Reading an antibody interface edit by edit

The starting design is an antibody Fv sitting against helices and an intervening loop of a bacterial target, the Pathogenicity locus protein.

Target: MPFSKEEKEALIELKGVGPTVIKRFEEIGIHSLEELKQYNAEDIAETVASMLNTTCWKNSPQAKSAINAAISLAKK

Starting design: VH: QVQLVQSGAEVKKPGASVKVSCKASGYTFTDFDIHWVRQAPGQGLEWMGRITPENGDTKYAPRLQDRVTMTRDTSTSTVYMELSSLRSEDTAVYYCARSRNNLLGYWGQGTTVTVSS VL: DVVMTQSPLSLPVTLGQPASISCKSSQSLLSSDGFDDLNWFQQRPGQSPRRLIYWASDQSSGVPDRFSGSGSGTDFTLKISRVEAEDVGVYYCMQNLQFPLTFGQGTRLEIK

Backbone model:
Amino acid sequence: MPFSKEEKEALIELKGVGPTVIKRFEEIGIHSLEELKQYNAEDIAETVASMLNTTCWKNSPQAKSAINAAISLAKK
Amino acid sequence: QVQLVQSGAEVKKPGASVKVSCKASGYTFTDFDIHWVRQAPGQGLEWMGRITPENGDTKYAPRLQDRVTMTRDTSTSTVYMELSSLRSEDTAVYYCARSRNNLLGYWGQGTTVTVSS
Amino acid sequence: DVVMTQSPLSLPVTLGQPASISCKSSQSLLSSDGFDDLNWFQQRPGQSPRRLIYWASDQSSGVPDRFSGSGSGTDFTLKISRVEAEDVGVYYCMQNLQFPLTFGQGTRLEIK
């Protein structure tokens, strides 16, 4: 199941979190804030990088910052 | 709860200026942009511009850029929109709206500005 | 400026029946990320606008499931599967791909 509309709406209000970041979460199997809070940003960035066969997410401070903001929201 | 509360109705003569306030609460004021959108009686919505409260950066609609000024006061979490050289066609309801990604998700209640001789 | 053109401008609908509103943009709204920067707003009489749909098809929270958005590029549609009395108002599309943000001229939905 994808993120609920309430969860997606909360995520997109975070700096650097747009539709691409949410799509990446869903593509690696994270579909709720409850699931998201169990991860750290490094693991997510590496998983996305492996899925995309690139190092861009692994090496992007902007991507990690956005992921951390999303995890922080999830842990509230 | 996110709230945007605007100042009260204004009646102005042509050639005057009006300054409308929009006070934000329920969130971190400097994290989100504030846009202004107006609506003349019986007409559609017209985007006027936006301000980034963190640093005060602005972007204005080209039609209005010579007459509109947006400012903010971070100590009171308030944004101001000033429109100068008022004309009768500036009669409208003026809305502020909070934005991330230019998604106008939360709107103020609107401020009626009437320009009449 | 991106011109947004809505049709129809006036839409009388019988309660319980579907309604469909078209919005066409003068240029593609597809962003470099592959998402369409098209929004739908509802304005009930005497109220501020309320965002219904963003990115062409994503519902805002609190919006009933009977509202759906579709389309891509330059052609977009808002559908109401079964119109209710509370749906009376004016509906606007808006593009947020580039400044200035621009709205369609509005579609007035009325119950006939």

All structures and binding outcomes here are computed, and none is measured. Residues are numbered sequentially along each chain, without an antibody numbering scheme.

The heavy chain gathers around target Glu13: heavy-chain Phe32 rests against it, Arg98 forms a salt bridge with it, and Arg100 hydrogen-bonds to its backbone. Light-chain Tyr54 and Trp55 cover target Ile12, and light-chain Phe35 lies against target Pro19 and Lys23. Light-chain Arg51, Asp58 and Asp65 pair with target Glu9, Lys8 and Lys5, respectively.

Does the binder attach better after heavy-chain R98Y? No, it is predicted to attach far less well. At the base of CDR-H3, tyrosine cannot supply the positive charge that meets target Glu13. Losing that pairing is a likely cause, though the variant has no reliable pose to inspect.

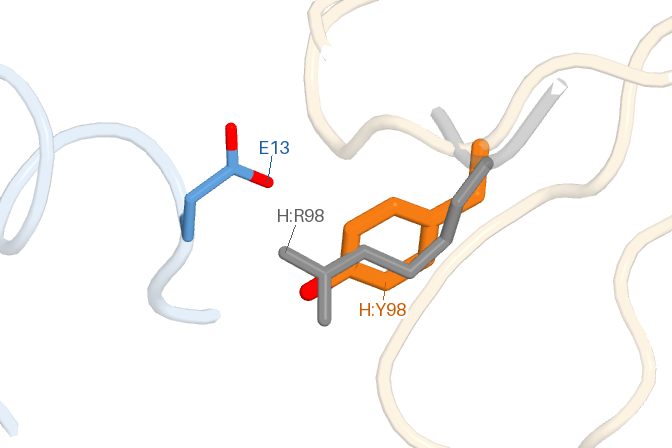
Heavy-chain R98Y beside target Glu13, with the old side chain gray, the new one orange and the target blue. Dashes in these pictures mark polar contacts in a single prediction; the text goes by what most predictions agree on, which may be fewer bonds.

Is the interaction likely to be reinforced by heavy-chain L103N + light-chain D58E? No, it is likely to be badly undermined. Heavy-chain Leu103 in CDR-H3 only grazes target Ile12, while light-chain Asp58 in CDR-L2 pairs with target Lys8. One edit adds polarity and the other lengthens an acid, but their effects cannot be separated, and the new contacts are uncertain.

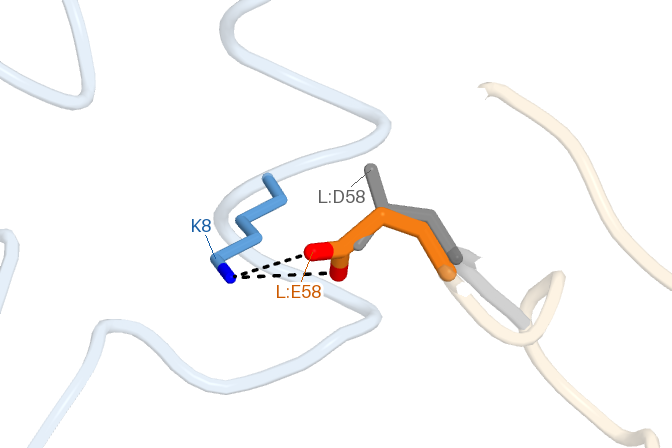
Light-chain D58E beside target Lys8.

Is the heavy-chain F32N design predicted to be the better binder? No, it is predicted to be far worse, with no dependable placement. The CDR-H1 ring offers target Glu13 a broad packing surface that small, polar asparagine probably cannot replace.

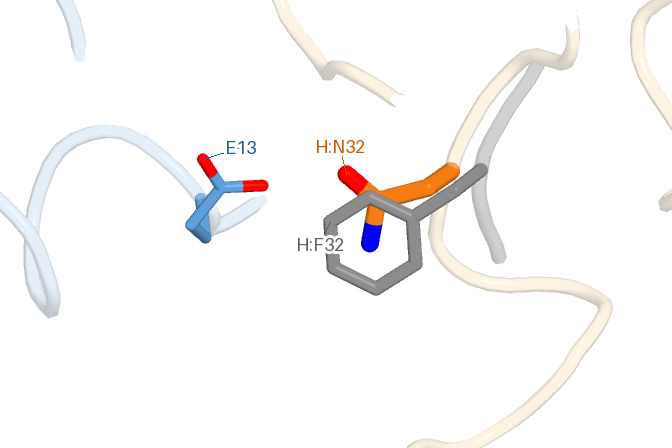
Heavy-chain F32N beside target Glu13.

Does heavy-chain G105P + light-chain D33E undermine what the running best, still the starting design, does well? No, it is predicted to build on it. In CDR-L1, light-chain Asp33 hardly reaches target Thr20, whereas the longer glutamate hydrogen-bonds to it. Heavy-chain Pro105 brushes target Glu13, where glycine has no lasting contact, and may stiffen CDR-H3. Either edit could be responsible, and both carry forward.

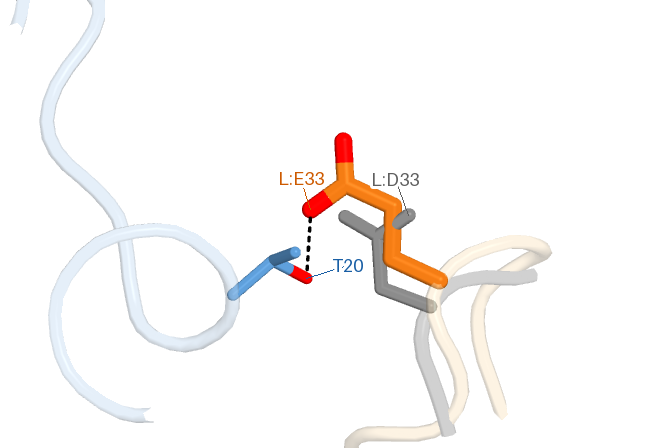
Light-chain D33E beside target Thr20.

What does heavy-chain R98D do to binding strength? Predicted strength falls sharply. The salt bridge to target Glu13 disappears, and aspartate, probably repelled by that acid, finds no steady partner. Heavy-chain Arg100 also loses target Leu14, and light-chain Ser60 its hydrogen bond to target Glu9, although light-chain Trp55 gains contact with target Lys8.

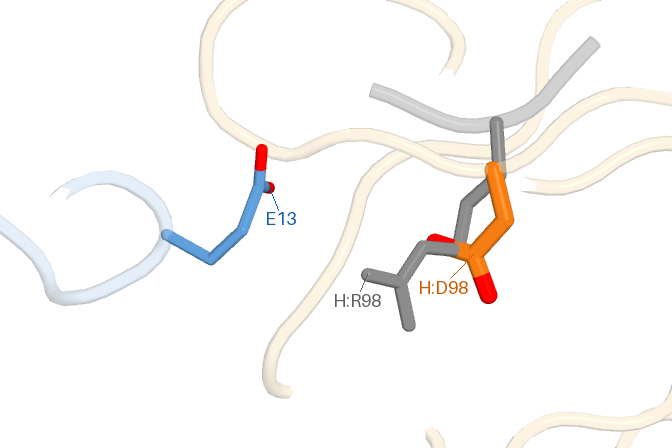
Heavy-chain R98D beside target Glu13.

Is light-chain Y54F + D58G an improvement over the running best? No, it is computed to be a large step backward. Framework Tyr54, which lies against target Glu9 and Ile12, loses its hydroxyl, while glycine removes the charge facing target Lys8 and may loosen CDR-L2. No trustworthy pose emerges, and neither edit can be blamed alone.

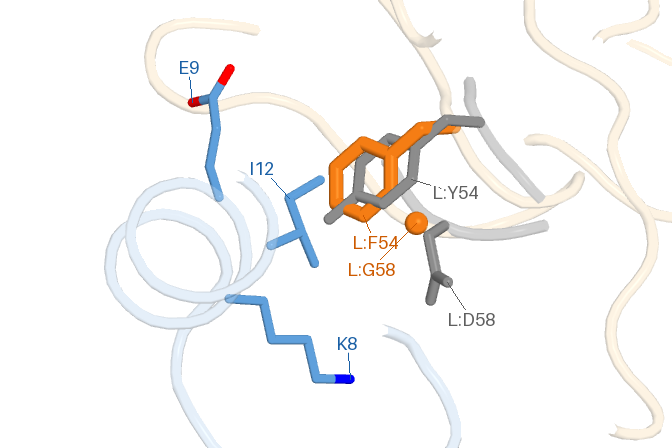
Light-chain Y54F + D58G with target Lys8, Glu9 and Ile12.

After heavy-chain R98K + R100Y, does the binder attach better? No, it is expected to attach less well. Lysine keeps the salt bridge to target Glu13. Tyrosine still lies along target Glu13, Leu14 and Lys15, but the backbone hydrogen bonding shifts from Glu13 to Lys15 and Gly16. Hydrogen bonds from heavy-chain Asn101 to target Ile12 and from light-chain Ser60 to target Glu9 vanish. Keeping the bridge is apparently not enough when its surroundings change.

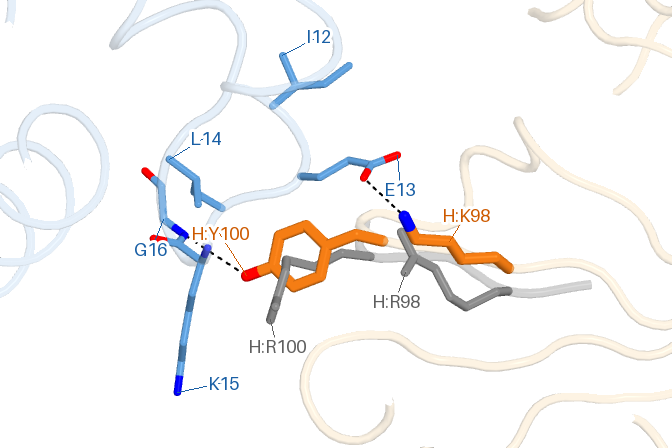
Heavy-chain R98K + R100Y with target Ile12 through Gly16.

Is heavy-chain F32L + light-chain D58L likely to reinforce the interaction? No, it is likely left about as it is, and the running best stays. Heavy-chain Leu32 still rests on target Glu13, suggesting that nonpolar bulk can stand in for the ring. Light-chain Leu58 merely skims target Lys8, and light-chain Trp55 loses target Gly18. The Lys8 salt bridge thus seems dispensable, at least in this combination.

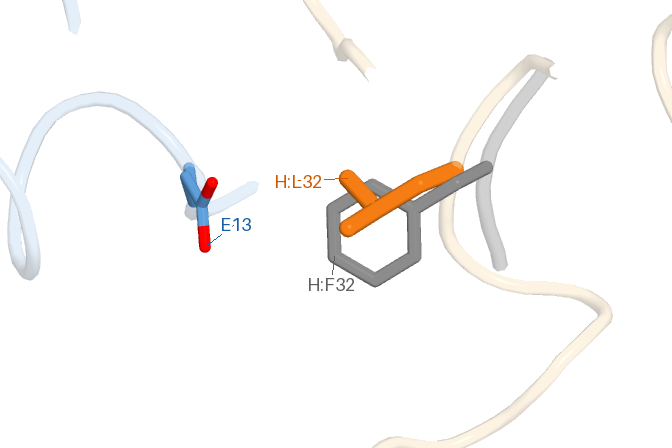
Heavy-chain F32L beside target Glu13.

Is light-chain W55Y + S60E predicted to make the better binder? No, it is predicted to be much worse, and its placement is unresolved. In CDR-L2, Trp55 spans target Ile12, Gly18 and Pro19, and Ser60 hydrogen-bonds to target Glu9. A smaller ring may cover less of that patch, glutamate may repel Glu9, or both.

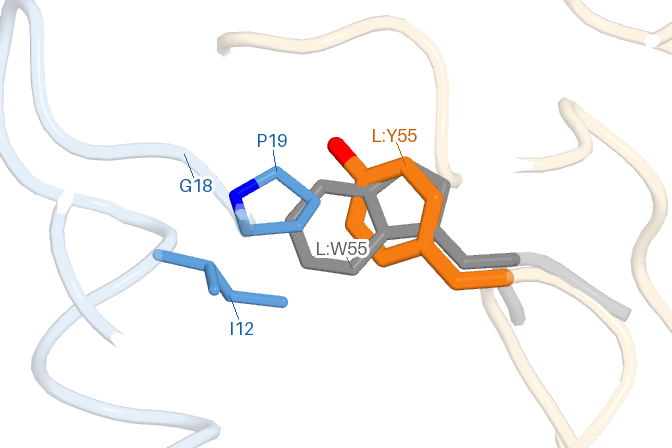
Light-chain W55Y with target Ile12, Gly18 and Pro19.

Does heavy-chain R98G + light-chain Q59R undermine what the running best does well? Yes, the prediction is a severe loss, without a credible pose. Glycine removes the charge paired with target Glu13, while arginine puts a like charge where the CDR-L2 glutamine hydrogen-bonds to target Lys5. Both could contribute.

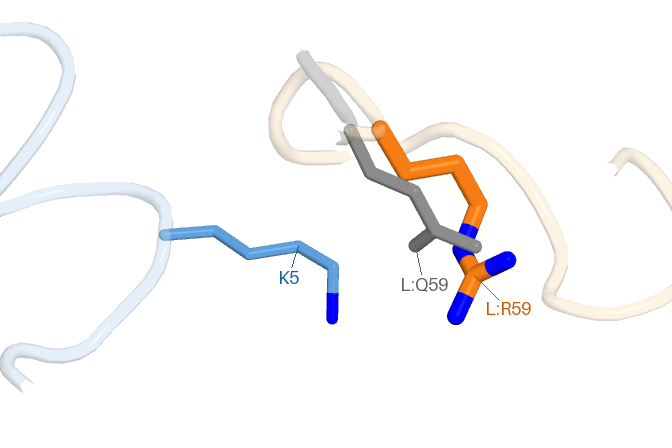
Light-chain Q59R beside target Lys5.

How does heavy-chain N101R affect binding strength? Computed strength is essentially unaffected, so the edit is not kept. In CDR-H3, asparagine hydrogen-bonds to the backbone of target Ile12, and the longer arginine reaches that of Val17 too. Light-chain Asp58 gains packing against target Lys8, while light-chain Trp55 loses target Gly18. An extra hydrogen bond need not bring a net gain.

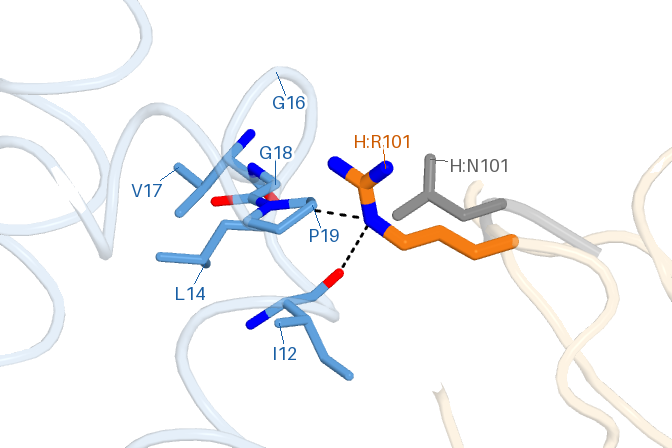
Heavy-chain N101R with target Ile12, Val17 and neighboring residues.

Is heavy-chain N101R + light-chain G34D an improvement over the running best? Yes, it is a predicted improvement, and both edits carry forward. Arginine again bonds to the backbones of target Ile12 and Val17. Light-chain Glu33 gains packing against target Pro19, as do light-chain Trp55 and Asp58 against target Lys8. Since N101R alone is neutral, G34D appears to make the difference, at least alongside arginine. Neither glycine nor aspartate there holds a target contact, so the effect may come through the shape of CDR-L1.

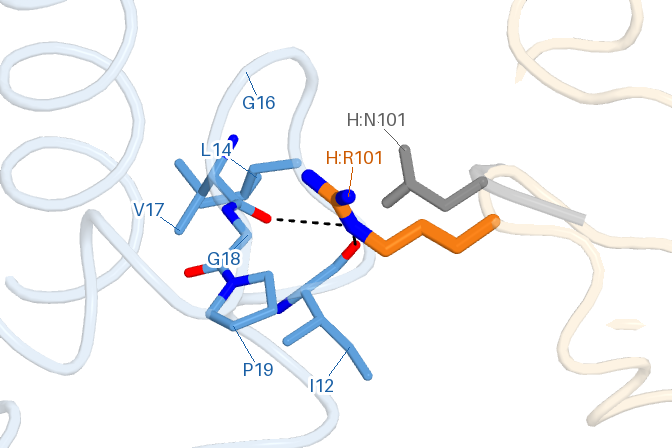
Heavy-chain N101R with target Ile12, Leu14 and Gly16 through Pro19.

Does the binder attach better after heavy-chain R101I? No, it is modelled as attaching less well. Isoleucine's side chain cannot hydrogen-bond to the backbone of target Ile12 or Val17, and it only brushes Ile12. Light-chain Glu33 also loses target Pro19. This spot seems to call for a hydrogen-bond donor.

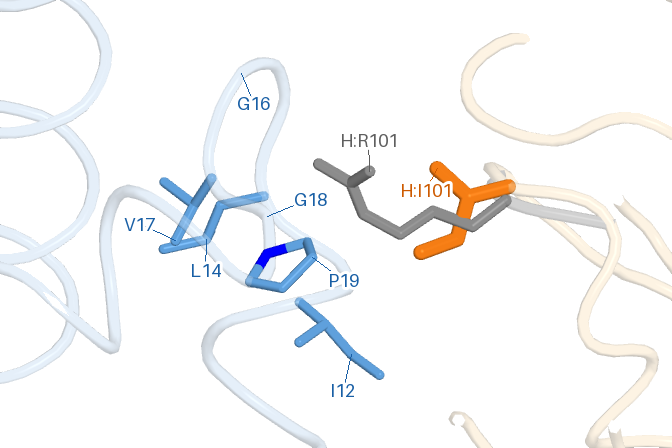
Heavy-chain R101I with target Ile12, Val17 and neighboring residues.

Is the interaction likely to be reinforced by light-chain F35V? Yes, it is likely reinforced, and this design becomes the running best. Both phenylalanine and valine sit against target Pro19, so the contacts do not explain the gain. Perhaps the compact side chain fits more easily in CDR-L1.

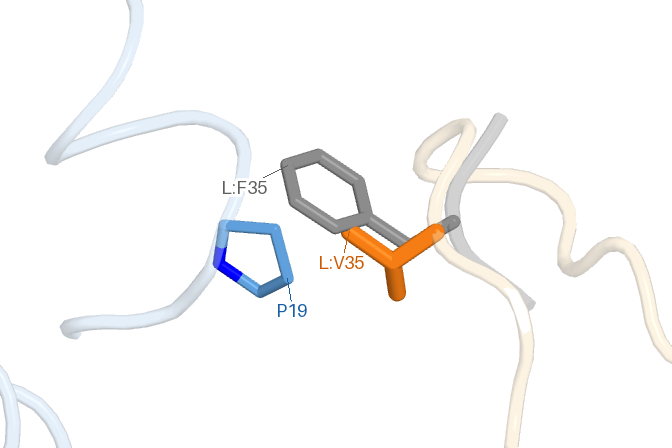
Light-chain F35V beside target Pro19.

Is the light-chain Y54W + D58K design predicted to be the better binder? No, it is predicted to be far worse. Tryptophan extends tyrosine's contact with target Ile12 to Lys8 and Glu9, but light-chain Trp55 loses Lys8. Lysine replaces the salt bridge with a positive charge close to that same target lysine. Repulsion is a plausible cause, though crowding by the larger ring may share the blame.

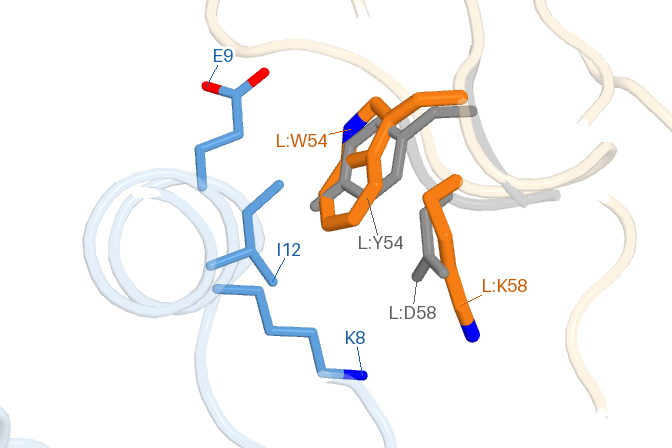
Light-chain Y54W + D58K with target Lys8, Glu9 and Ile12.

The best design overall carries heavy-chain N101R + G105P and light-chain D33E + G34D + F35V. It is predicted to bind far better than the start, with a confidently modelled interface.

Final design: VH: QVQLVQSGAEVKKPGASVKVSCKASGYTFTDFDIHWVRQAPGQGLEWMGRITPENGDTKYAPRLQDRVTMTRDTSTSTVYMELSSLRSEDTAVYYCARSRRNLLPYWGQGTTVTVSS VL: DVVMTQSPLSLPVTLGQPASISCKSSQSLLSSEDVDDLNWFQQRPGQSPRRLIYWASDQSSGVPDRFSGSGSGTDFTLKISRVEAEDVGVYYCMQNLQFPLTFGQGTRLEIK

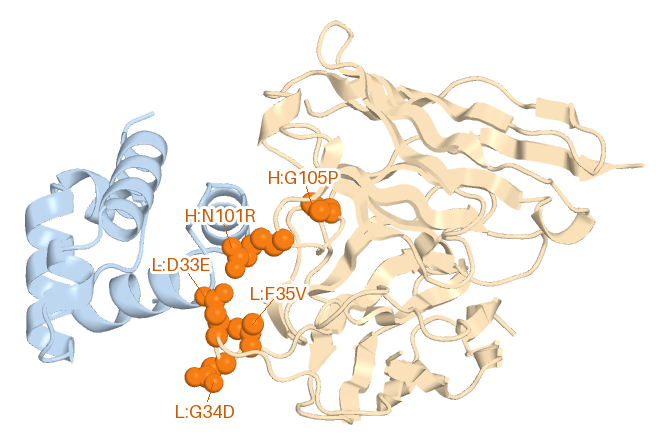
The whole final complex, with the target pale blue, the binder pale orange and side chains that differ from the start as orange spheres.

What, then, does this target want from a binder? Around target Glu13, the predictions favor heavy-chain Arg98 and Arg100, with a nonpolar side chain at heavy-chain position 32. They prefer arginine to isoleucine at heavy-chain position 101, although its backbone bonds are not among the final model's established contacts. Across target Ile12, Pro19 and Thr20, they favor light-chain Tyr54 and Trp55 for aromatic cover and Val35 for compact packing. Hydrogen-bonding light-chain Glu33 is favored together with heavy-chain Pro105, and light-chain Asp34 together with heavy-chain Arg101.

Target Lys5, Lys8 and Glu9 meet opposite charges in light-chain Asp65, Asp58 and Arg51, though only Asp58 is varied, and it appears replaceable by leucine in one combination. Above all, the predictions discourage losing the positive charge at heavy-chain position 98 or making heavy-chain position 32 small and polar. With less certainty, because those edits come in pairs, they also discourage like charges facing target Lys5, Lys8 or Glu9.